# Shaping a nanobody against a STAS domain

The surface this binder covers on its target, a STAS domain-containing protein from Chloroflexota, is built from several helices and the loops beside them. It mixes hydrophobic side chains with serines and charged residues. The binder is a 117-residue nanobody with three recognition loops, CDR1, CDR2 and CDR3.

Target sequence: MMKISVSQAKGRIEVTILRPHGDLDAASYTDLIAAAQEARQAGASDILLDLAGTPYMSSSGLVALQSIAALLRDEEPPDLEAGWDAIRAIKRGPEAGFQEHFKLLNPRPRVSHVLEMVGFTRFLEVHTDLEEAVASF

Starting nanobody: QVQLQESGGGLVQAGGSLRLSCKASGINFDDSVFTWYRQAPGKERELVALIIILGLRGTVDSVKGRFTISRDNVQNTVYLEMNNLKPEDTAVYYCNAFDMEANEQYWGQGTQVTVSS

Predicted complex (target, then binder):
């Protein structure tokens, strides 16, 4: 079971901060999705994911990120049987607009490289300063 | 040594079908993101399809409903099934793997697909 710290910060609006501790992989990714779902049910509409405590991210971690991004756009979650159209989001890039309600903070270099290589940085904002990230919502 | 070996290309008439294969070795297949790209003469290489895991995959709009990407983790092989082929699908098709454990990207040598009218 992955430990996930939850806190709030107020910038222009209230932002919920999720801080997973440990690798984001096949053993942990559903815990992160569940934490985001619980936050949403408790009234959160804007989530900042602090990845400073996550040294490694597997392909299951990418599933978690996309699932949370879809949740916060009120979109259907990935349909594992029918397939999810990840390519349209990635190919559109920054010109189609960033996700407004889900942003990343302080991914370590290895995780940051993964996100860049698979194209997730084209639609998810990545920040390196907590106050700037909170203010960006 | 990492190797990505594409096969299954060839000459086919419009409306026909082909199945491309990408056999991978020397990488962490289970934790790699696979992508098919294509490059037509005089054009930029373009993304066609991507698969992260079996149920997290997709194709670009221009081939949606005609192409399907899949993976076989037992055979360490990724497939691109291409149906209802059109002359504009003519290109060299490349398999790309991003090995998340190694944090490295690898390319195959490409396989030619030619669709005649």
């Amino acid at each position: 079971m992955m430990k996930i710290s939850v806190s709030q910060a107020k910038g222009r609006i209230e932002v919920t901060i999720l801080r997973p501790h440990g690798d984001l992989d096949a053993a942990s990714y559903t815990d992160l999705i569940a934490a985001a779902q619980e936050a949403r049910q408790a009234g959160a509409s804007d989530i900042l994911l602090d990845l400073a405590g996550t040294p490694y991210m597997s392909s299951s971690g990418l599933v978690a990120l996309q699932s949370i991004a879809a949740l916060l756009r009120d979109e259907e979650p990935p349909d594992l049987e029918a397939g999810w159209d990840a390519i349209r989001a990635i190919k559109r890039g920054p010109e189609a607009g960033f996700q407004e309600h889900f942003k990343l903070l302080n991914p370590r270099p290895r995780v940051s490289h993964v996100l860049e290589m698979v194209g997730f940085t084209r639609f998810l904002e990545v920040h390196t300063d907590l106050e700037e990230a909170v203010a960006s919502f | 040594q990492v190797q990505l070996q594409e096969s299954g290309g060839g000459l086919v008439q419009a409306g026909g079908s082909l199945r491309l294969s990408c056999k991978a070795s020397g990488i962490n297949f289970d934790d790699s993101v696979f992508t098919w790209y294509r490059q037509a003469p005089g054009k930029e290489r373009e993304l066609v399809a991507l698969i992260i895991i079996l149920g997290l995959r997709g194709t670009v709009d221009s081939v949606k409903g005609r192409f399907t990407i899949s993976r076989d983790n037992v055979q360490n092989t990724v497939y691109l099934e291409m149906n209802n082929l059109k002359p504009e699908d003519t290109a060299v098709y490349y398999c790309n793997a991003f090995d998340m454990e190694a944090n490295e990207q690898y390319w195959g040598q490409g396989t030619q697909v030619t669709v005649s009218s």

Numbering is sequential along each chain and follows no antibody scheme. All structures and effects on binding here are computational judgments of a modelled interface, not measurements. Mutations are always in the binder, and each design is compared with the working design, the best so far.

## The loops around target S59

How would D30→P with D31→Y change the interaction with the target?

Result: It is predicted to weaken it. In CDR1, D30 only grazes target S59, while D31 hydrogen-bonds to target Y56 and S59 and rests against S58. The variant cannot be placed reliably on the target. Losing a compact hydrogen-bond acceptor at 31 is a plausible cause, though proline may also distort the loop.

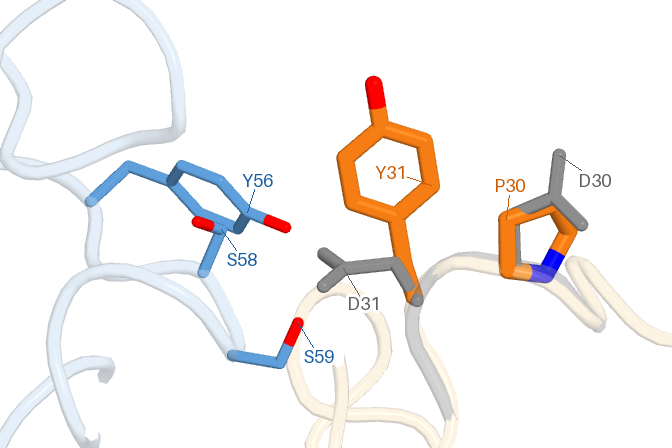
D30→P and D31→Y near target Y56, S58 and S59, with the variant overlaid on the earlier pose; old side chains are gray, new ones orange and target residues blue. In every panel, a dashed line is a polar contact in that particular model; the text goes by what most predictions agree on, which may be fewer bonds.

How does V33→L with L56→S and M100→N rate as a change to binding?

Result: Very harmful, by prediction. V33 in CDR1 touches target V118, L56 in CDR2 lies against target V63 and W84, and M100 in CDR3 covers target S58, S59 and L62. The model finds no dependable arrangement for the variant. Making two hydrophobic residues small and polar probably costs packing, but the three effects cannot be separated.

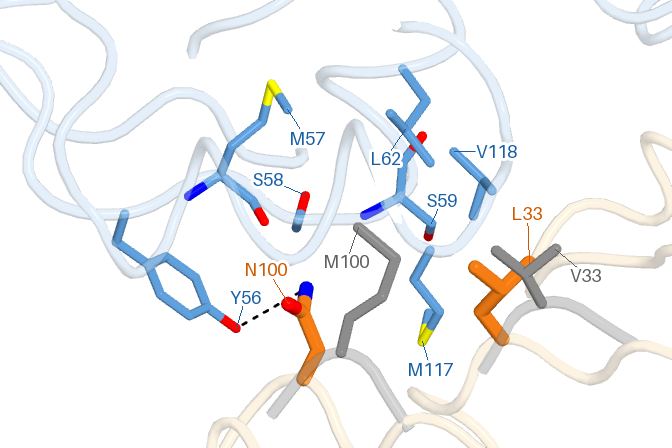
M100→N and V33→L beside target S58, S59, L62 and V118.

Does L50→A with I52→Y and M100→Q leave affinity intact?

Result: No, predicted affinity drops. In CDR2, L50 brushes target I87 and I52 sits against target S59 and L62. The new complex is too uncertain to inspect. Tyrosine may crowd position 52, glutamine puts a polar amide where methionine lay, and alanine removes bulk; any could contribute.

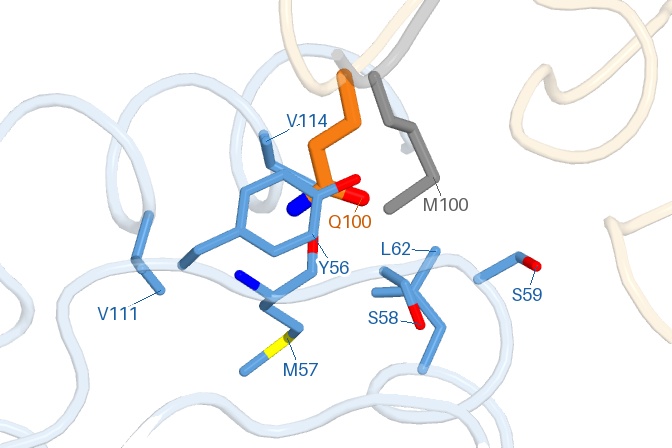
M100→Q near target S58, S59 and L62, with the variant overlaid on the earlier pose.

Does V33→Y with A102→E improve recognition of the target?

Result: No, modelled recognition worsens sharply. A102 in CDR3 has only a glancing contact with target R110. Glutamate could in principle pair with that arginine, but no trustworthy binding mode emerges. A tyrosine ring may be too large for the spot where valine meets target V118.

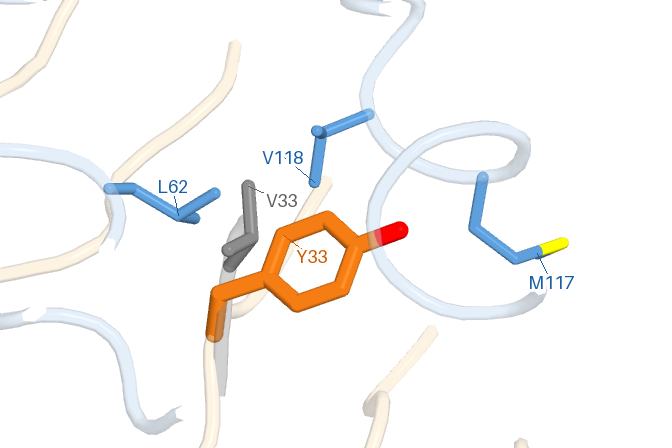
V33→Y beside target L62, M117 and V118.

True or false: the M100→H variant would outperform the working design.

Result: False, it is expected to do far worse. This mutation alone leaves the binder without a credible placement. Methionine lays a flexible, nonpolar chain across target S58, S59 and L62, and a rigid, polar ring probably cannot do the same.

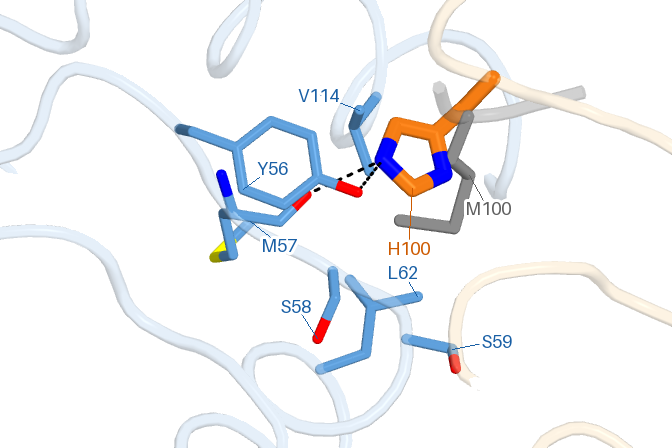
M100→H among target Y56, S58, S59, L62 and V114.

## CDR2 and the helices bearing target V63 and W84

Is I52→T with I53→T and G55→E tolerated without loss of affinity?

Result: No, the predicted loss is large. The isoleucines cover target S59, L62 and V63, while G55 skims target D79, L80, G83 and W84. The variant's position is unresolved. Threonines make a hydrophobic face more polar, and glutamate adds negative charge near target D79, either of which could be costly.

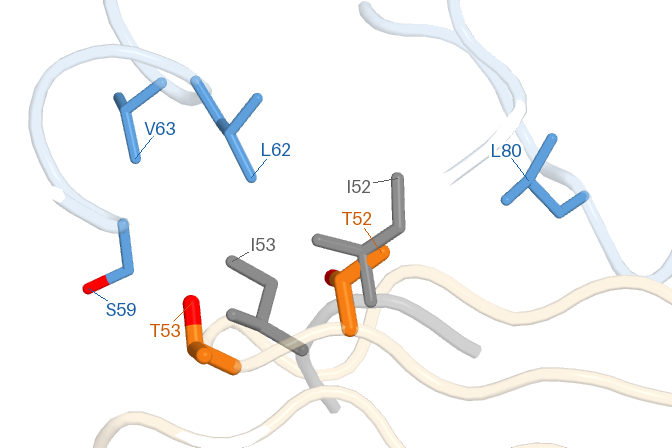
I52→T and I53→T near target S59, L62 and V63.

How would I53→V with R57→K change the interaction?

Result: It is predicted to strengthen it. V53 touches target V63 more lightly than isoleucine did. R57 only skirted target E81 and W84, whereas K57 forms a backbone-to-backbone hydrogen bond with W84. Framework K64 also gains a salt bridge to target D85. Since that hydrogen bond involves no side chain, the benefit may come from the loop settling differently. Both mutations enter the working design.

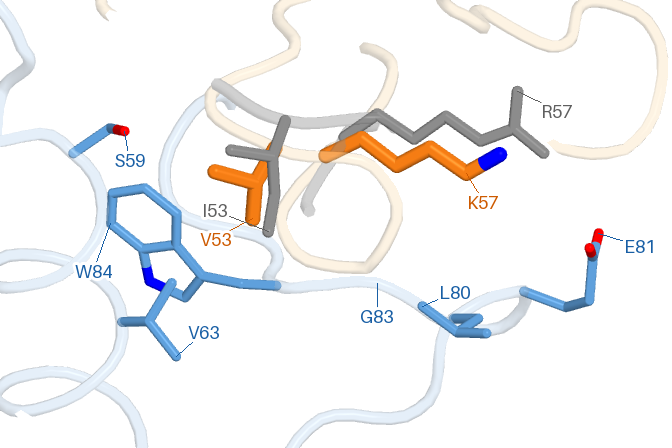
R57→K and I53→V near target V63, E81 and W84.

How does D31→Y with L54→F and L56→N rate?

Result: Very harmful, according to the model. D31 is still hydrogen-bonded to target Y56 and S59 in the working design. L54 just reaches target L80, and L56 now nestles against target L62, V63 and Q66. No reliable complex is obtained for the variant. It gives up both the aspartate and a well-seated leucine, so the cause remains open.

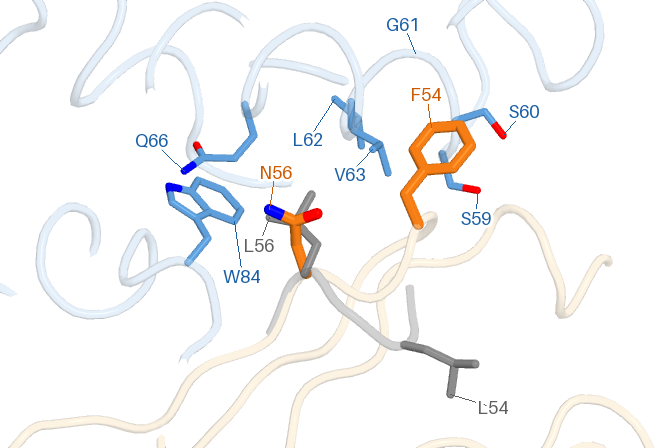
L56→N and L54→F near target L62, V63 and Q66, with the variant overlaid on the earlier pose.

## CDR3 and the patch from target D23 to H113

Does M100→L with E101→R and N103→Y leave affinity intact?

Result: Predicted affinity actually increases. L100 keeps methionine's contacts with target S58, S59 and V114, trading L62 for Y56. E101 offered a backbone hydrogen bond to target R110; R101 instead forms a salt bridge with target D23 and lies along Y56. Where N103 hardly reached target H113, Y103 hydrogen-bonds to it and leans on both H113 and R110. V33 also picks up target M117.

Each change makes chemical sense: leucine stays hydrophobic, arginine complements an acid, and tyrosine supplies both a ring and a hydroxyl. None can be credited alone, and all three are carried forward.

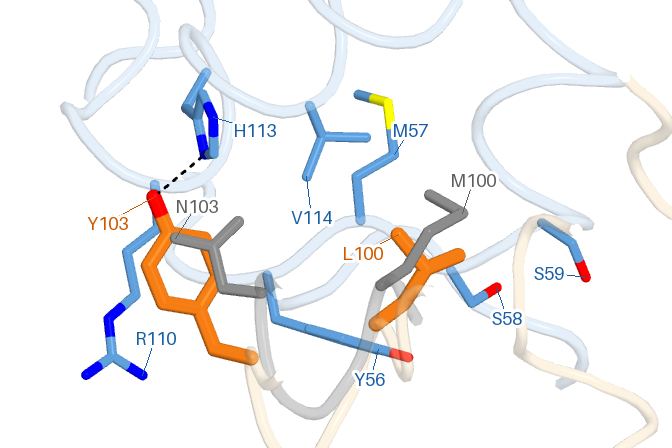
M100→L and N103→Y among target Y56, S58, R110, H113 and V114.

## CDR2 and its neighbouring loops

Does I52→R improve recognition of the target?

Result: No, computed recognition is far worse. I52 now fits against target S59, L62 and V118, and with arginine there the model cannot settle on a complex. A long, charged side chain is probably too bulky for this largely nonpolar spot, and none of those neighbours offers an opposite charge.

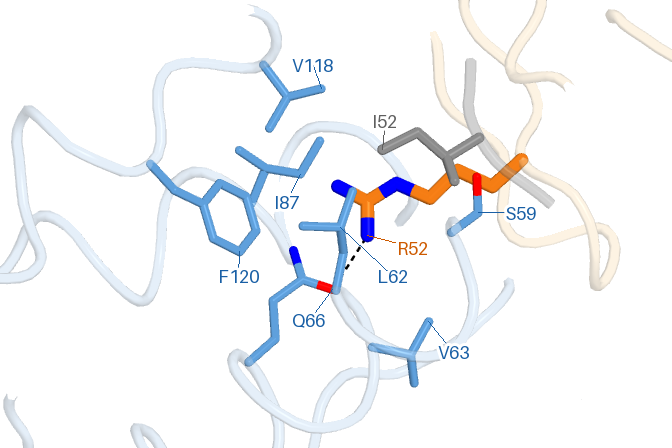
I52→R beside target S59, L62, V118 and F120.

True or false: L50→V with K57→Y would outperform the working design.

Result: False, it is predicted to underperform by a wide margin. L50 contacts target W84 and V118, while V50 meets I87 instead. K57 has by now a salt bridge to target E81, which tyrosine cannot make. Y57 keeps the backbone bond to target W84 and adds hydrogen bonds to the backbone of G83 and A86, and I52 gains target F120.

Further away, however, D31 loses its hydrogen bonds to target S59, and V33 loses target M117. The binder appears to shift, gaining local contacts at the expense of CDR1.

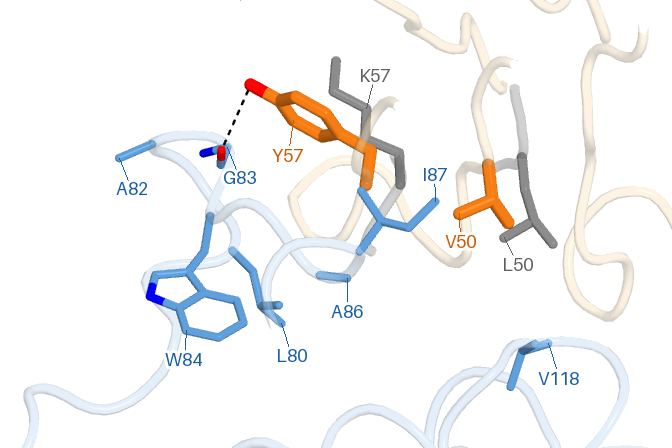
K57→Y and L50→V near target G83, W84, A86, I87 and V118.

Is G58→Y with L100→V tolerated without loss of affinity?

Result: No, modelled affinity falls steeply. G58 in CDR2 passes close to target G83 and W84, and L100 spans target Y56, S58, S59 and V114. The variant has no well-defined placement. Valine may be too short for that span, or tyrosine may not fit where glycine was.

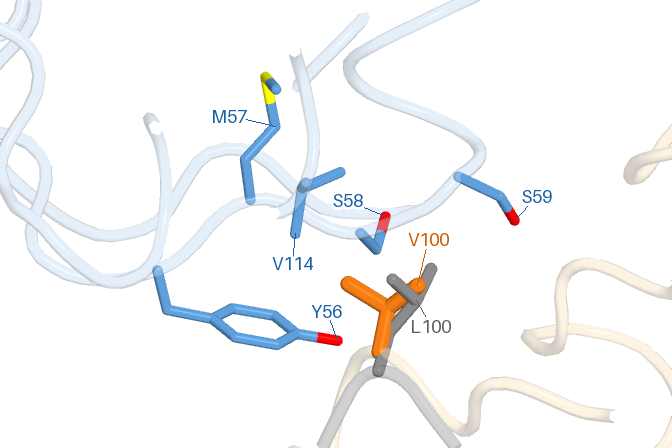
L100→V among target Y56, S58, S59 and V114.

How would D31→V with V33→I and L50→M change the interaction?

Result: It is predicted to weaken it greatly. Valine's side chain cannot hydrogen-bond, and V31 loses the aspartate's bonds to target S59. I33 and M50 make only faint contacts, where V33 sat against target M117 and V118, and L50 against target W84 and V118. All three sites loosen, which suggests that shape matters even when a replacement stays hydrophobic.

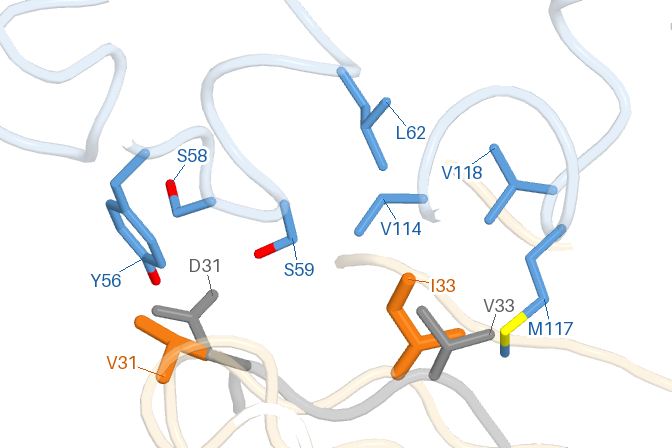
D31→V and V33→I near target S59, L62, M117 and V118.

How does I52→V rate as a change to binding?

Result: Beneficial, by prediction. Valine keeps the contact with target S59 but gives up L62 and V118, while D30 gains a backbone hydrogen bond to S59. Removing one carbon may let CDR1 sit better while keeping position 52 nonpolar, unlike the earlier threonine. Lost packing alone would not explain the gain. V52 joins the working design.

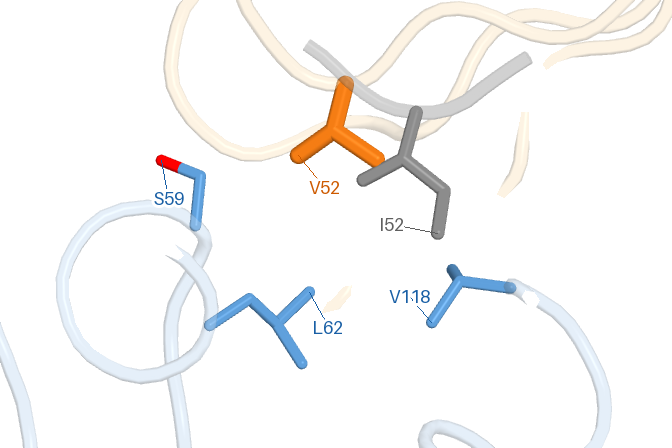
I52→V beside target S59, L62 and V118.

Does G55→R with Y103→W leave affinity intact?

Result: No, predicted affinity drops. G55 makes a backbone hydrogen bond to target Q66, which R55 exchanges for contact with target L80. W103 retains target R110 and H113 and adds V114, but lacks tyrosine's hydrogen bond to H113. L100 and R101 both lose target Y56, and R101's salt bridge to target D23 breaks. The extra bulk seems to displace CDR3, though either mutation could be responsible. Neither is kept.

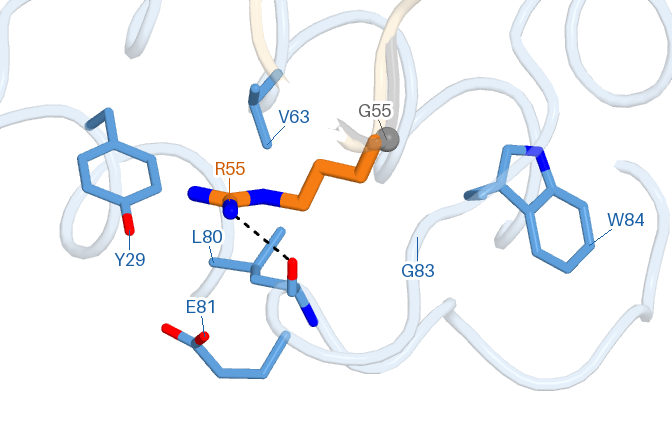
G55→R near target V63, L80 and W84, with the old binder overlaid on the new pose.

## The whole interface

The best design overall carries I52→V, I53→V, R57→K, M100→L, E101→R and N103→Y. It is predicted to bind far better than the starting nanobody, and its interface is modelled with confidence.

Final nanobody: QVQLQESGGGLVQAGGSLRLSCKASGINFDDSVFTWYRQAPGKERELVALIVVLGLKGTVDSVKGRFTISRDNVQNTVYLEMNNLKPEDTAVYYCNAFDLRAYEQYWGQGTQVTVSS

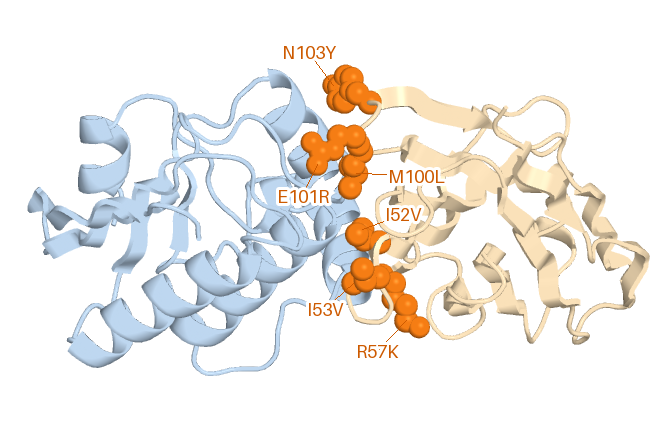
The final complex, with the target pale blue, the binder pale orange and side chains that differ from the start as orange spheres.

The predictions favor a closely fitted hydrophobic centre with specific polar contacts around it. In CDR1, they favor aspartate at 31, which joins the backbone of D30 in hydrogen-bonding to target S59, and a compact valine at 33 against target M117 and V118.

In CDR2, they favor a small nonpolar residue at 52, glycine at 55 with its backbone bonded to target Q66, and leucines at 50 and 56. Binder L50 and framework L47 cover target W84, while binder L56 meets target L62, L80 and F120. V53 and K57 arrived together in an improved design but are not prominent in the final contacts.

In CDR3, F98 rests on target H113 and M117. The predictions favor a flexible hydrophobic residue such as leucine at 100, reaching target Y56, S58 and V114. They also favor arginine at 101 to pair with target D23, and tyrosine at 103 to hydrogen-bond with target H113.

The clearest things to avoid, each tested alone, are arginine at 52 and histidine at 100. Evidence from combined mutations also counts against replacing D31, enlarging V33, changing L50, making 56 or 100 polar, and adding side chains at G55 or G58. A new contact is not enough if the same design pulls another loop away from the target.